# Design review of a minibinder against YciE

The binder covers a mostly helical surface on the ferritin-like metal-binding protein YciE. Two helices and the short loop joining them form most of this surface, with neighbouring helices at its edges. The binder has 78 residues and faces the target with its first and third helices.

Target sequence: MKIFSANIEDFRTLYTTHLEKALDMERKIVKALPKMVEHASDIDLSVALQNHLEETKIHVSKVQGLLERNTGEVKTSTCKVIDALATSAADTITDVTDPSVLDIALIAGAQEVEHHEIAVYGTLKAWARLLGLSNDVSILESIEADEIKADRLLTALSTRVNREADVAVPAYR

Starting binder sequence: SARDEAVIQDTLRKLREALKKYADSRPKLDAFGRDLRAEVDGIGGLAPATRANLSMIFDLYQLKVDYQMARVEAARRQ

Backbone model:
Amino acid sequence: MKIFSANIEDFRTLYTTHLEKALDMERKIVKALPKMVEHASDIDLSVALQNHLEETKIHVSKVQGLLERNTGEVKTSTCKVIDALATSAADTITDVTDPSVLDIALIAGAQEVEHHEIAVYGTLKAWARLLGLSNDVSILESIEADEIKADRLLTALSTRVNREADVAVPAYR
Amino acid sequence: SARDEAVIQDTLRKLREALKKYADSRPKLDAFGRDLRAEVDGIGGLAPATRANLSMIFDLYQLKVDYQMARVEAARRQ
């Protein structure tokens, strides 16, 4: 495969650097989810976020394993995107006082995170395939599928939660 | 299993409805949660993972009750 013409080592470094960013991302999601679970007023949303927290801990272990196998060590590189998304979620929890509106905003923030993760793991999966790392592809595919499922759950919840918030907010009194 | 999933979803629905119905009454919310937990604990044939998930759901229900009642009490004090 001639994707990067003469320098496969730079491509491997790009791949492993982005695995390091994915680990930083997953660890920060694990740290952010408990406050979102706590501040969700809808119990179905709270349960969905808690289940995803446990799933994300498994993803941390999977990405650690990928790094160990590819580089011999487990280290991180800063994921600036997740830093911005986590800040936005924390600001939302501070700024939004209506519990129904906060649930809407929490779903939106959670889906922004899921879509970033889908892009990250889809990209890593494609790069692993080009590098011939079939075991890595299988692991990244499973993580990507988990994130797609989590996003679909949040979309389904948003339909009911948005409808209930519209009825509860006296926009037409 | 399909049966286990139905029990989970039915439990969530009932707890969600209770949080709305008894929105400002901790005694009613606590009693509903206790009574439903006892009912669900009596269901036979559930997988251990389903039991763990239901236990987590009831723990989160209590957290939602605590959070909701804190907001009600803050509003009453102005």
């Amino acid at each position: 495969m001639k994707i990067f013409s003469a320098n496969i080592e730079d491509f491997r470094t790009l791949y492993t650097t982005h695995l390091e960013k994915a680990l930083d991302m997953e660890r920060k999601i694990v740290k952010a989810l408990p406050k979102m679970v706590e501040h969700a007023s809808d119990i179905d949303l709270s349960v969905a976020l808690q289940n995803h927290l446990e799933e994300t801990k498994i993803h941390v272990s999977k990405v650690q394993g990928l790094l160990e196998r590819n580089t011999g060590e487990v280290k991180t590189s800063t994921c600036k995107v997740i830093d911005a998304l986590a800040t936005s979620a924390a600001d939302t929890i501070t700024d939004v006082t209506d519990p129904s509106v906060l649930d809407i905003a929490l779903i939106a923030g959670a889906q922004e995170v899921e879509h970033h993760e889908i892009a990250v793991y889809g990209t890593l999966k494609a790069w692993a395939r080009l590098l011939g790392l079939s075991n890595d592809v299988s692991i990244l595919e499973s993580i990507e599928a988990d994130e797609i499922k989590a996003d679909r759950l949040l979309t389904a919840l948003s339909t009911r939660v948005n409808r209930e918030a519209d009825v509860a907010v006296p926009a037409y009194r | 299993s399909a049966r286990d999933e139905a029990v989970i979803q039915d439990t969530l629905r009932k707890l969600r409805e209770a949080l709305k119905k008894y929105a400002d009454s901790r005694p009613k919310l606590d009693a509903f949660g206790r009574d439903l937990r006892a009912e669900v604990d009596g269901i036979g044939g559930l997988a251990p993972a389903t039991r763990a998930n239901l236990s987590m759901i009831f723990d989160l229900y209590q957290l939602k009750v605590d959070y909701q009642m804190a907001r009600v009490e803050a509003a009453r004090r102005q």

All structures and binding outcomes here are computed predictions, and none comes from an experiment. Each round makes one or more swaps in the template, meaning the best design so far, and is judged against it.

## Helix 1, away from the contact face

Round 1 makes K21A in helix 1 of the binder, where the lysine has no lasting contact with the target. Under this swap, interaction with the target is predicted to be essentially unaffected. The alanine makes no lasting contact either, which probably explains the result, although binder L12 loses its contact with target V47. The template keeps K21.

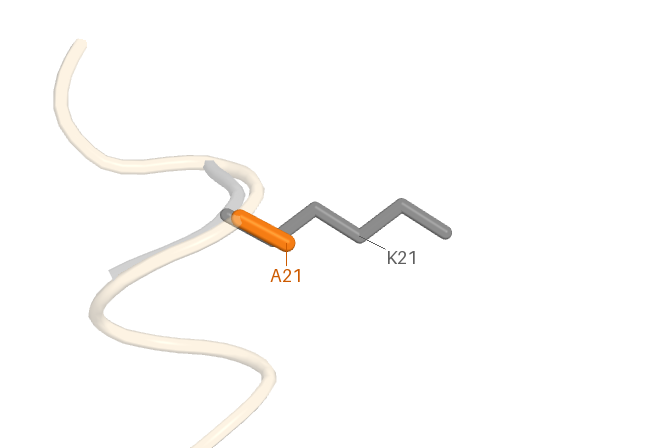
Binder swap K21A, with the old side chain gray and the new one orange; target residues, blue in close-ups, are too distant to be drawn here. In every panel, a dashed line is a polar contact in that particular model; the discussion ignores those that don't recur across predictions.

## The far end of helix 3

Round 2 combines Y61P and R71M. Binder Y61 rests against target I43, while binder R71 lies on target P99 and hydrogen-bonds to the backbone of target T97. Following these swaps, the binder is predicted to bind far more weakly. It has no reliable placement on the target, and both swaps are dropped. Proline could disrupt helix 3, and methionine lacks arginine's hydrogen-bond donors, but their effects cannot be separated here.

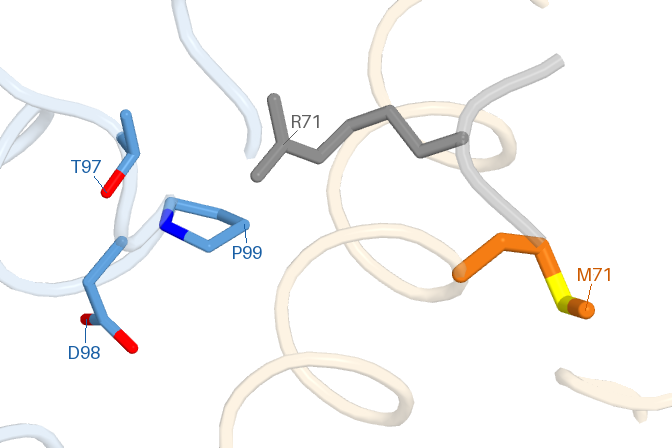
Binder swap R71M, laid onto the template's pose beside target T97, D98 and P99.

Round 3 makes R71F alone, replacing the same arginine next to target T97 and P99. The prediction is a binder likely to be much looser than the template. No convincing bound arrangement emerges, so R71 stays. A ring can in principle stack on proline, but this edge of the site seems to prefer a flexible, polar or positively charged side chain.

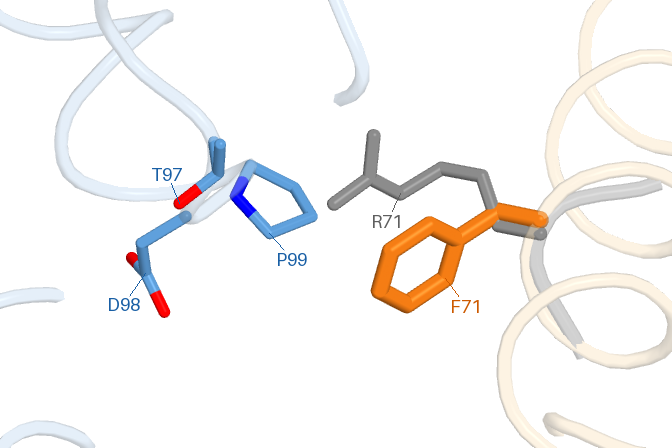
Binder swap R71F, overlaid on the template's pose with target T97, D98 and P99.

## The contact face of helix 1

Round 4 makes R16M. Binder R16 forms a salt bridge with target D44 and lies against target R160, despite their like charges. With R16M, the binder is expected to bind far less tightly. Its position on the target becomes uncertain, and the swap is discarded. Methionine removes both the repulsion and the salt bridge, suggesting that the attraction to target D44 outweighs the cost of the nearby positive charge.

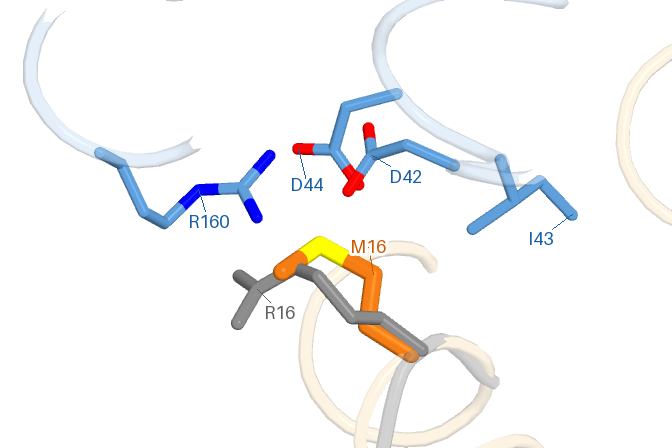
Binder swap R16M, placed on the template's pose near target D42, I43, D44 and R160.

Round 5 makes L12N, replacing a binder leucine that touches target V47. If you make this swap, predicted binding falls sharply. The variant has no dependable pose, so the template keeps L12. Asparagine is polar close to the backbone and a poor helix former, and it may neither cover the valine nor support helix 1 well.

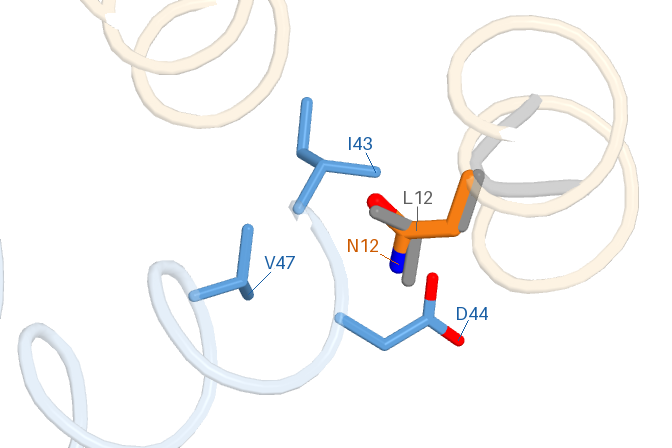
Binder swap L12N, laid onto the template's pose with target I43, D44 and V47.

Round 6 pairs L12Q, at that same contact with target V47, with R37K in binder helix 2, where the arginine has no persistent target contact. After these swaps, predicted affinity is about level with the template's. Binder Q12 still touches target V47 and adds a hydrogen bond to target D44. Binder K37 stays out of the interface, and binder R71 loses its bond to target T97.

Glutamine's extra methylene and better helix propensity may explain why it is tolerated where asparagine is not. Neither swap is carried forward.

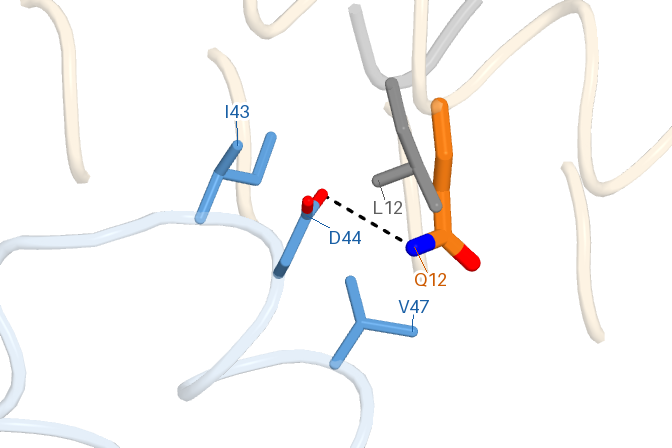
Binder swap L12Q beside target I43, D44 and V47.

## The middle of helix 3

Round 7 combines L60F and R71Y. Binder L60 sits against target V47 and Q50, and binder R71 meets target T97 and P99. Under this pair, interaction with the target is predicted to be strongly disfavoured. The complex is too uncertain to show new contacts, and the template is unchanged. Since an aromatic ring at binder position 71 is already costly in round 3, tyrosine could account for the loss, leaving the effect of L60F unknown.

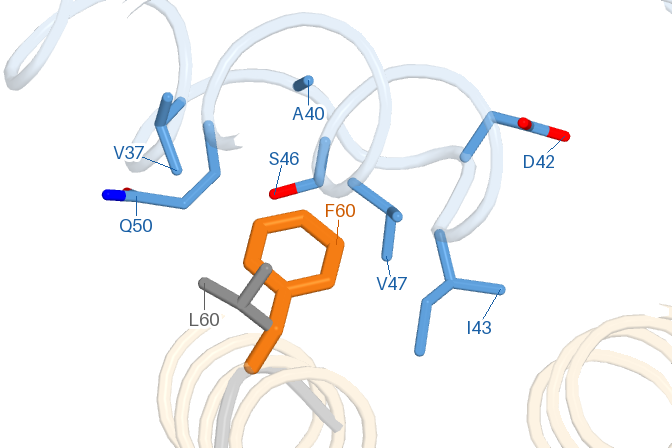
Binder swap L60F, overlaid on the template's pose among target residues including I43, S46, V47 and Q50.

Round 8 makes K64I. Binder K64 hydrogen-bonds to the backbone of target V37, E38 and A40 and to target S46, and it also lies against target I43 and S46. Following K64I, the modelled binder binds much more weakly. It finds no well-defined pose, and K64 is retained. The lysine's ammonium group probably caps the carbonyls exposed where the target helix ends, something a short, branched hydrocarbon cannot do.

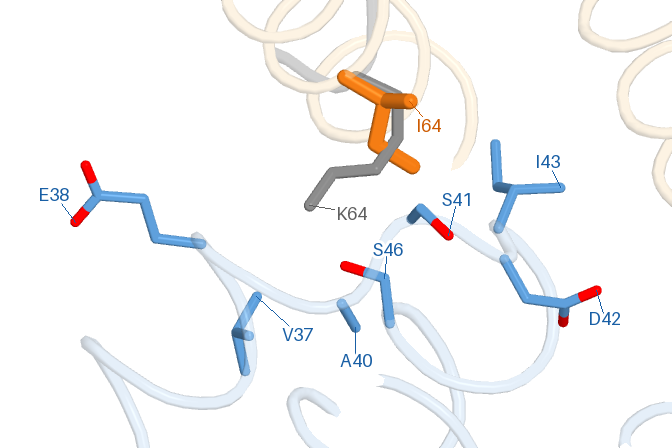
Binder swap K64I, placed on the template's pose near target residues including V37, E38, A40, I43 and S46.

## The start of helix 3 and neighbouring helix 2

Round 9 makes N53Q, where the binder asparagine only grazes target N51. The computed result is a binder likely to be tighter than the template. Binder Q53 now hydrogen-bonds to target N51, plausibly because one more methylene brings the same amide group within reach. The N53Q design becomes the template.

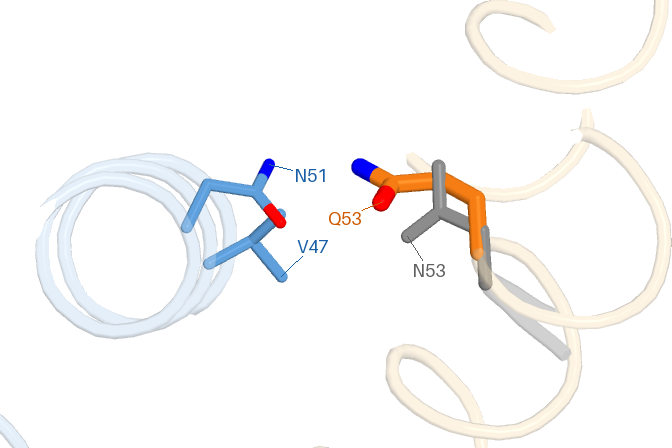
Binder swap N53Q with target V47 and N51.

Round 10 makes K28E, reversing a charge in binder helix 2 that has no stable contact with the target. With K28E, the binder is expected to bind about as tightly as before. The glutamate also stays clear of the target, which probably explains the tolerance. Binder Y67 picks up a contact with target H39, with no evident link to the swap. The template keeps K28.

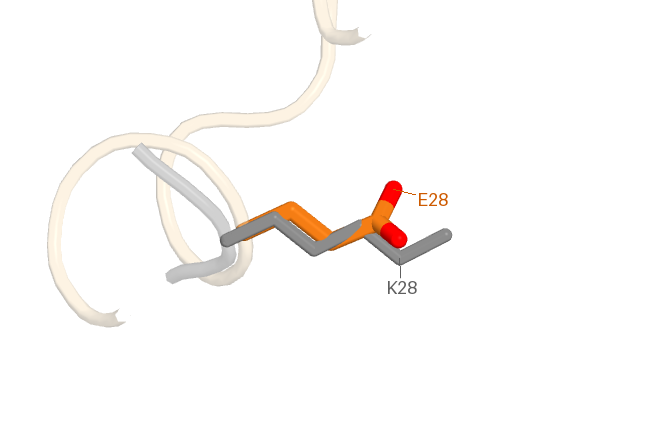
Binder swap K28E, with no target residue near enough to be drawn.

## Helix 1 opposite target D44

Round 11 combines L12E and R16L. Binder L12 touches target V47, while binder R16 pairs with target D44 and leans on target R160. If you make both swaps, computed binding drops steeply. No trustworthy pose remains, and neither swap is kept. Together they remove the partner of target D44 and put a negative charge near it, a plausible explanation that does not tell us each swap's share.

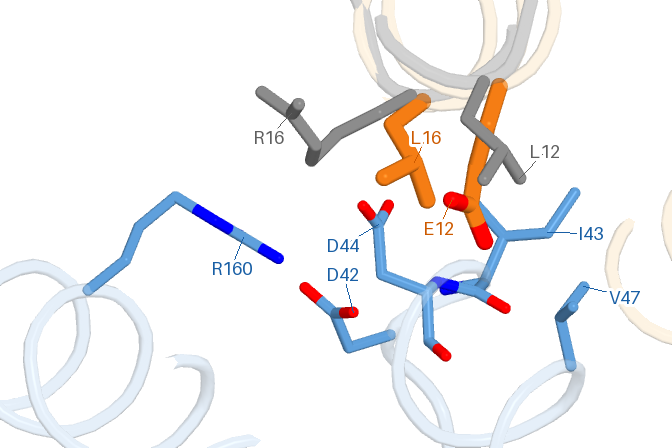
Binder swaps R16L and L12E, laid onto the template's pose with target D42, I43, D44, V47 and R160.

Round 12 applies R16M to the template that now carries Q53, again replacing the arginine beside target D44 and R160. After this swap, the binder shows a large predicted loss in affinity. Its placement is again unresolved, so R16 stays. The added hydrogen bond on helix 3 apparently cannot make up for losing the salt bridge on helix 1.

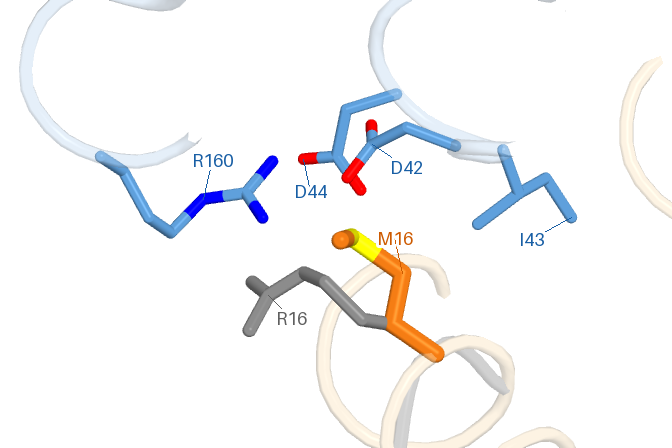
Binder swap R16M, overlaid on the template's pose beside target D42, I43, D44 and R160.

## Helix 3 opposite the target loop

Round 13 combines S55D and Y67R. Binder S55 has no regular target contact, and binder Y67 rests on target S41 in this template. Under these swaps, interaction with the target is predicted to be favoured. Binder R67 forms a salt bridge with target E38, hydrogen-bonds to its backbone, and lies against target E38 and H39. Binder D55 makes no lasting contact, and binder R71 loses its bond to target T97.

The contacts point to the arginine as the source of the gain, though this round alone cannot establish that. Both swaps enter the template.

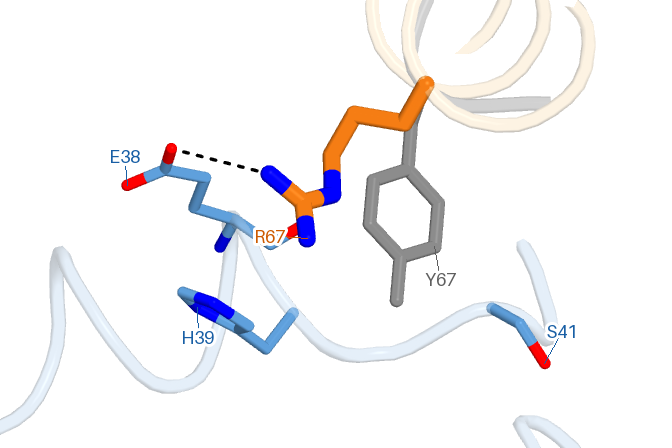
Binder swap Y67R with target E38, H39 and S41.

Round 14 makes R67Y, removing the binder arginine that meets target E38 and H39 while leaving binder D55 in place. Following this reversal, the binder is predicted to bind far more weakly. It no longer settles into a clear pose, and R67 is kept. This single swap isolates the arginine's importance in this template, probably because tyrosine cannot supply a matching charge for target E38. Whether binder D55 adds anything remains open.

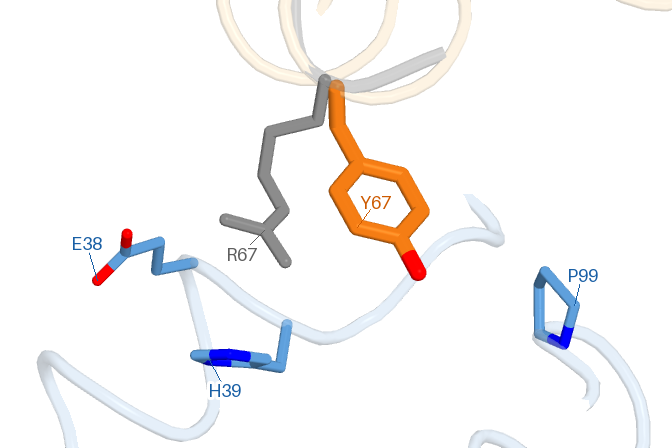
Binder swap R67Y, placed on the template's pose near target E38, H39 and P99.

Round 15 combines L63A and K64Q. Binder L63 only brushes target E38, whereas binder K64 bonds to target S46 and the backbone of target V37, E38 and A40, and lies against target S41, I43 and S46. The modelled variant is likely much looser than the template.

Binder A63 has no consistent contact. Binder Q64 bonds to the backbone of target A40 and S41 and touches S41, but the lysine's other contacts disappear, as does the salt bridge from binder R67 to target E38. A neutral amide probably suits this cluster of carbonyls less well, although L63A may contribute. Neither swap is kept.

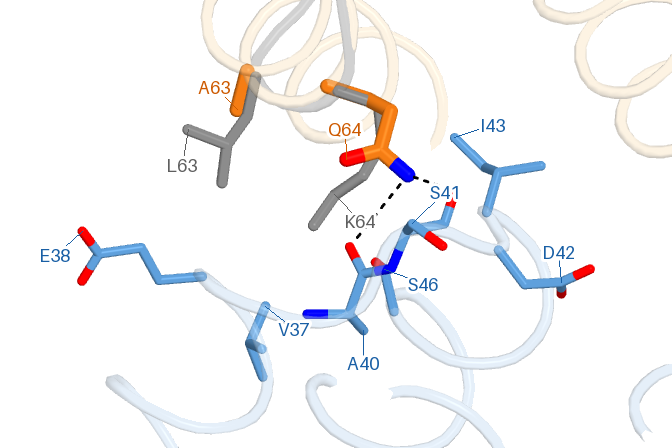
Binder swaps K64Q and L63A among target residues including V37, E38, A40, S41 and S46.

## The interface as a whole

The best design is the template from round 13, carrying N53Q, S55D and Y67R. It is predicted to bind far better than the starting design, and its interface is modelled with confidence.

Final binder sequence: SARDEAVIQDTLRKLREALKKYADSRPKLDAFGRDLRAEVDGIGGLAPATRAQLDMIFDLYQLKVDRQMARVEAARRQ

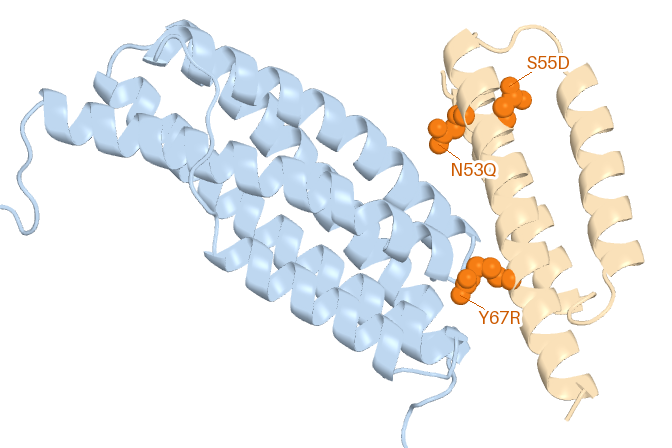
The whole final complex, with the target pale blue, the binder pale orange and the side chains that differ from the start as orange spheres.

The predictions favour a hydrophobic centre surrounded by long polar side chains. Binder L15, L19 and Y61 cover target I43, while binder L12, M56, I57 and L60 cover target V47. Most of these are not varied alone, so their ideal sizes are unknown. Binder position 12 accepts leucine or, alongside R37K, glutamine.

Around that centre, the predictions favour binder R16 for target D44, binder K64 for the backbone at the end of the target helix, and binder R67 for target E38. Binder K20 pairs with target E164 but is untested. Binder R71 is preferred beside target P99, even though its bond to target T97 appears dispensable. Glutamine is favoured over asparagine at binder position 53, although its bond to target N51 is not among the final design's steady contacts.

The changes to avoid, by these predictions, are uncharged replacements at binder positions 16, 64, 67 and 71, asparagine at position 12 and, on general chemical grounds, proline within helix 3. The swaps tried away from the interface, at binder positions 21, 28 and 37, bring no predicted gain.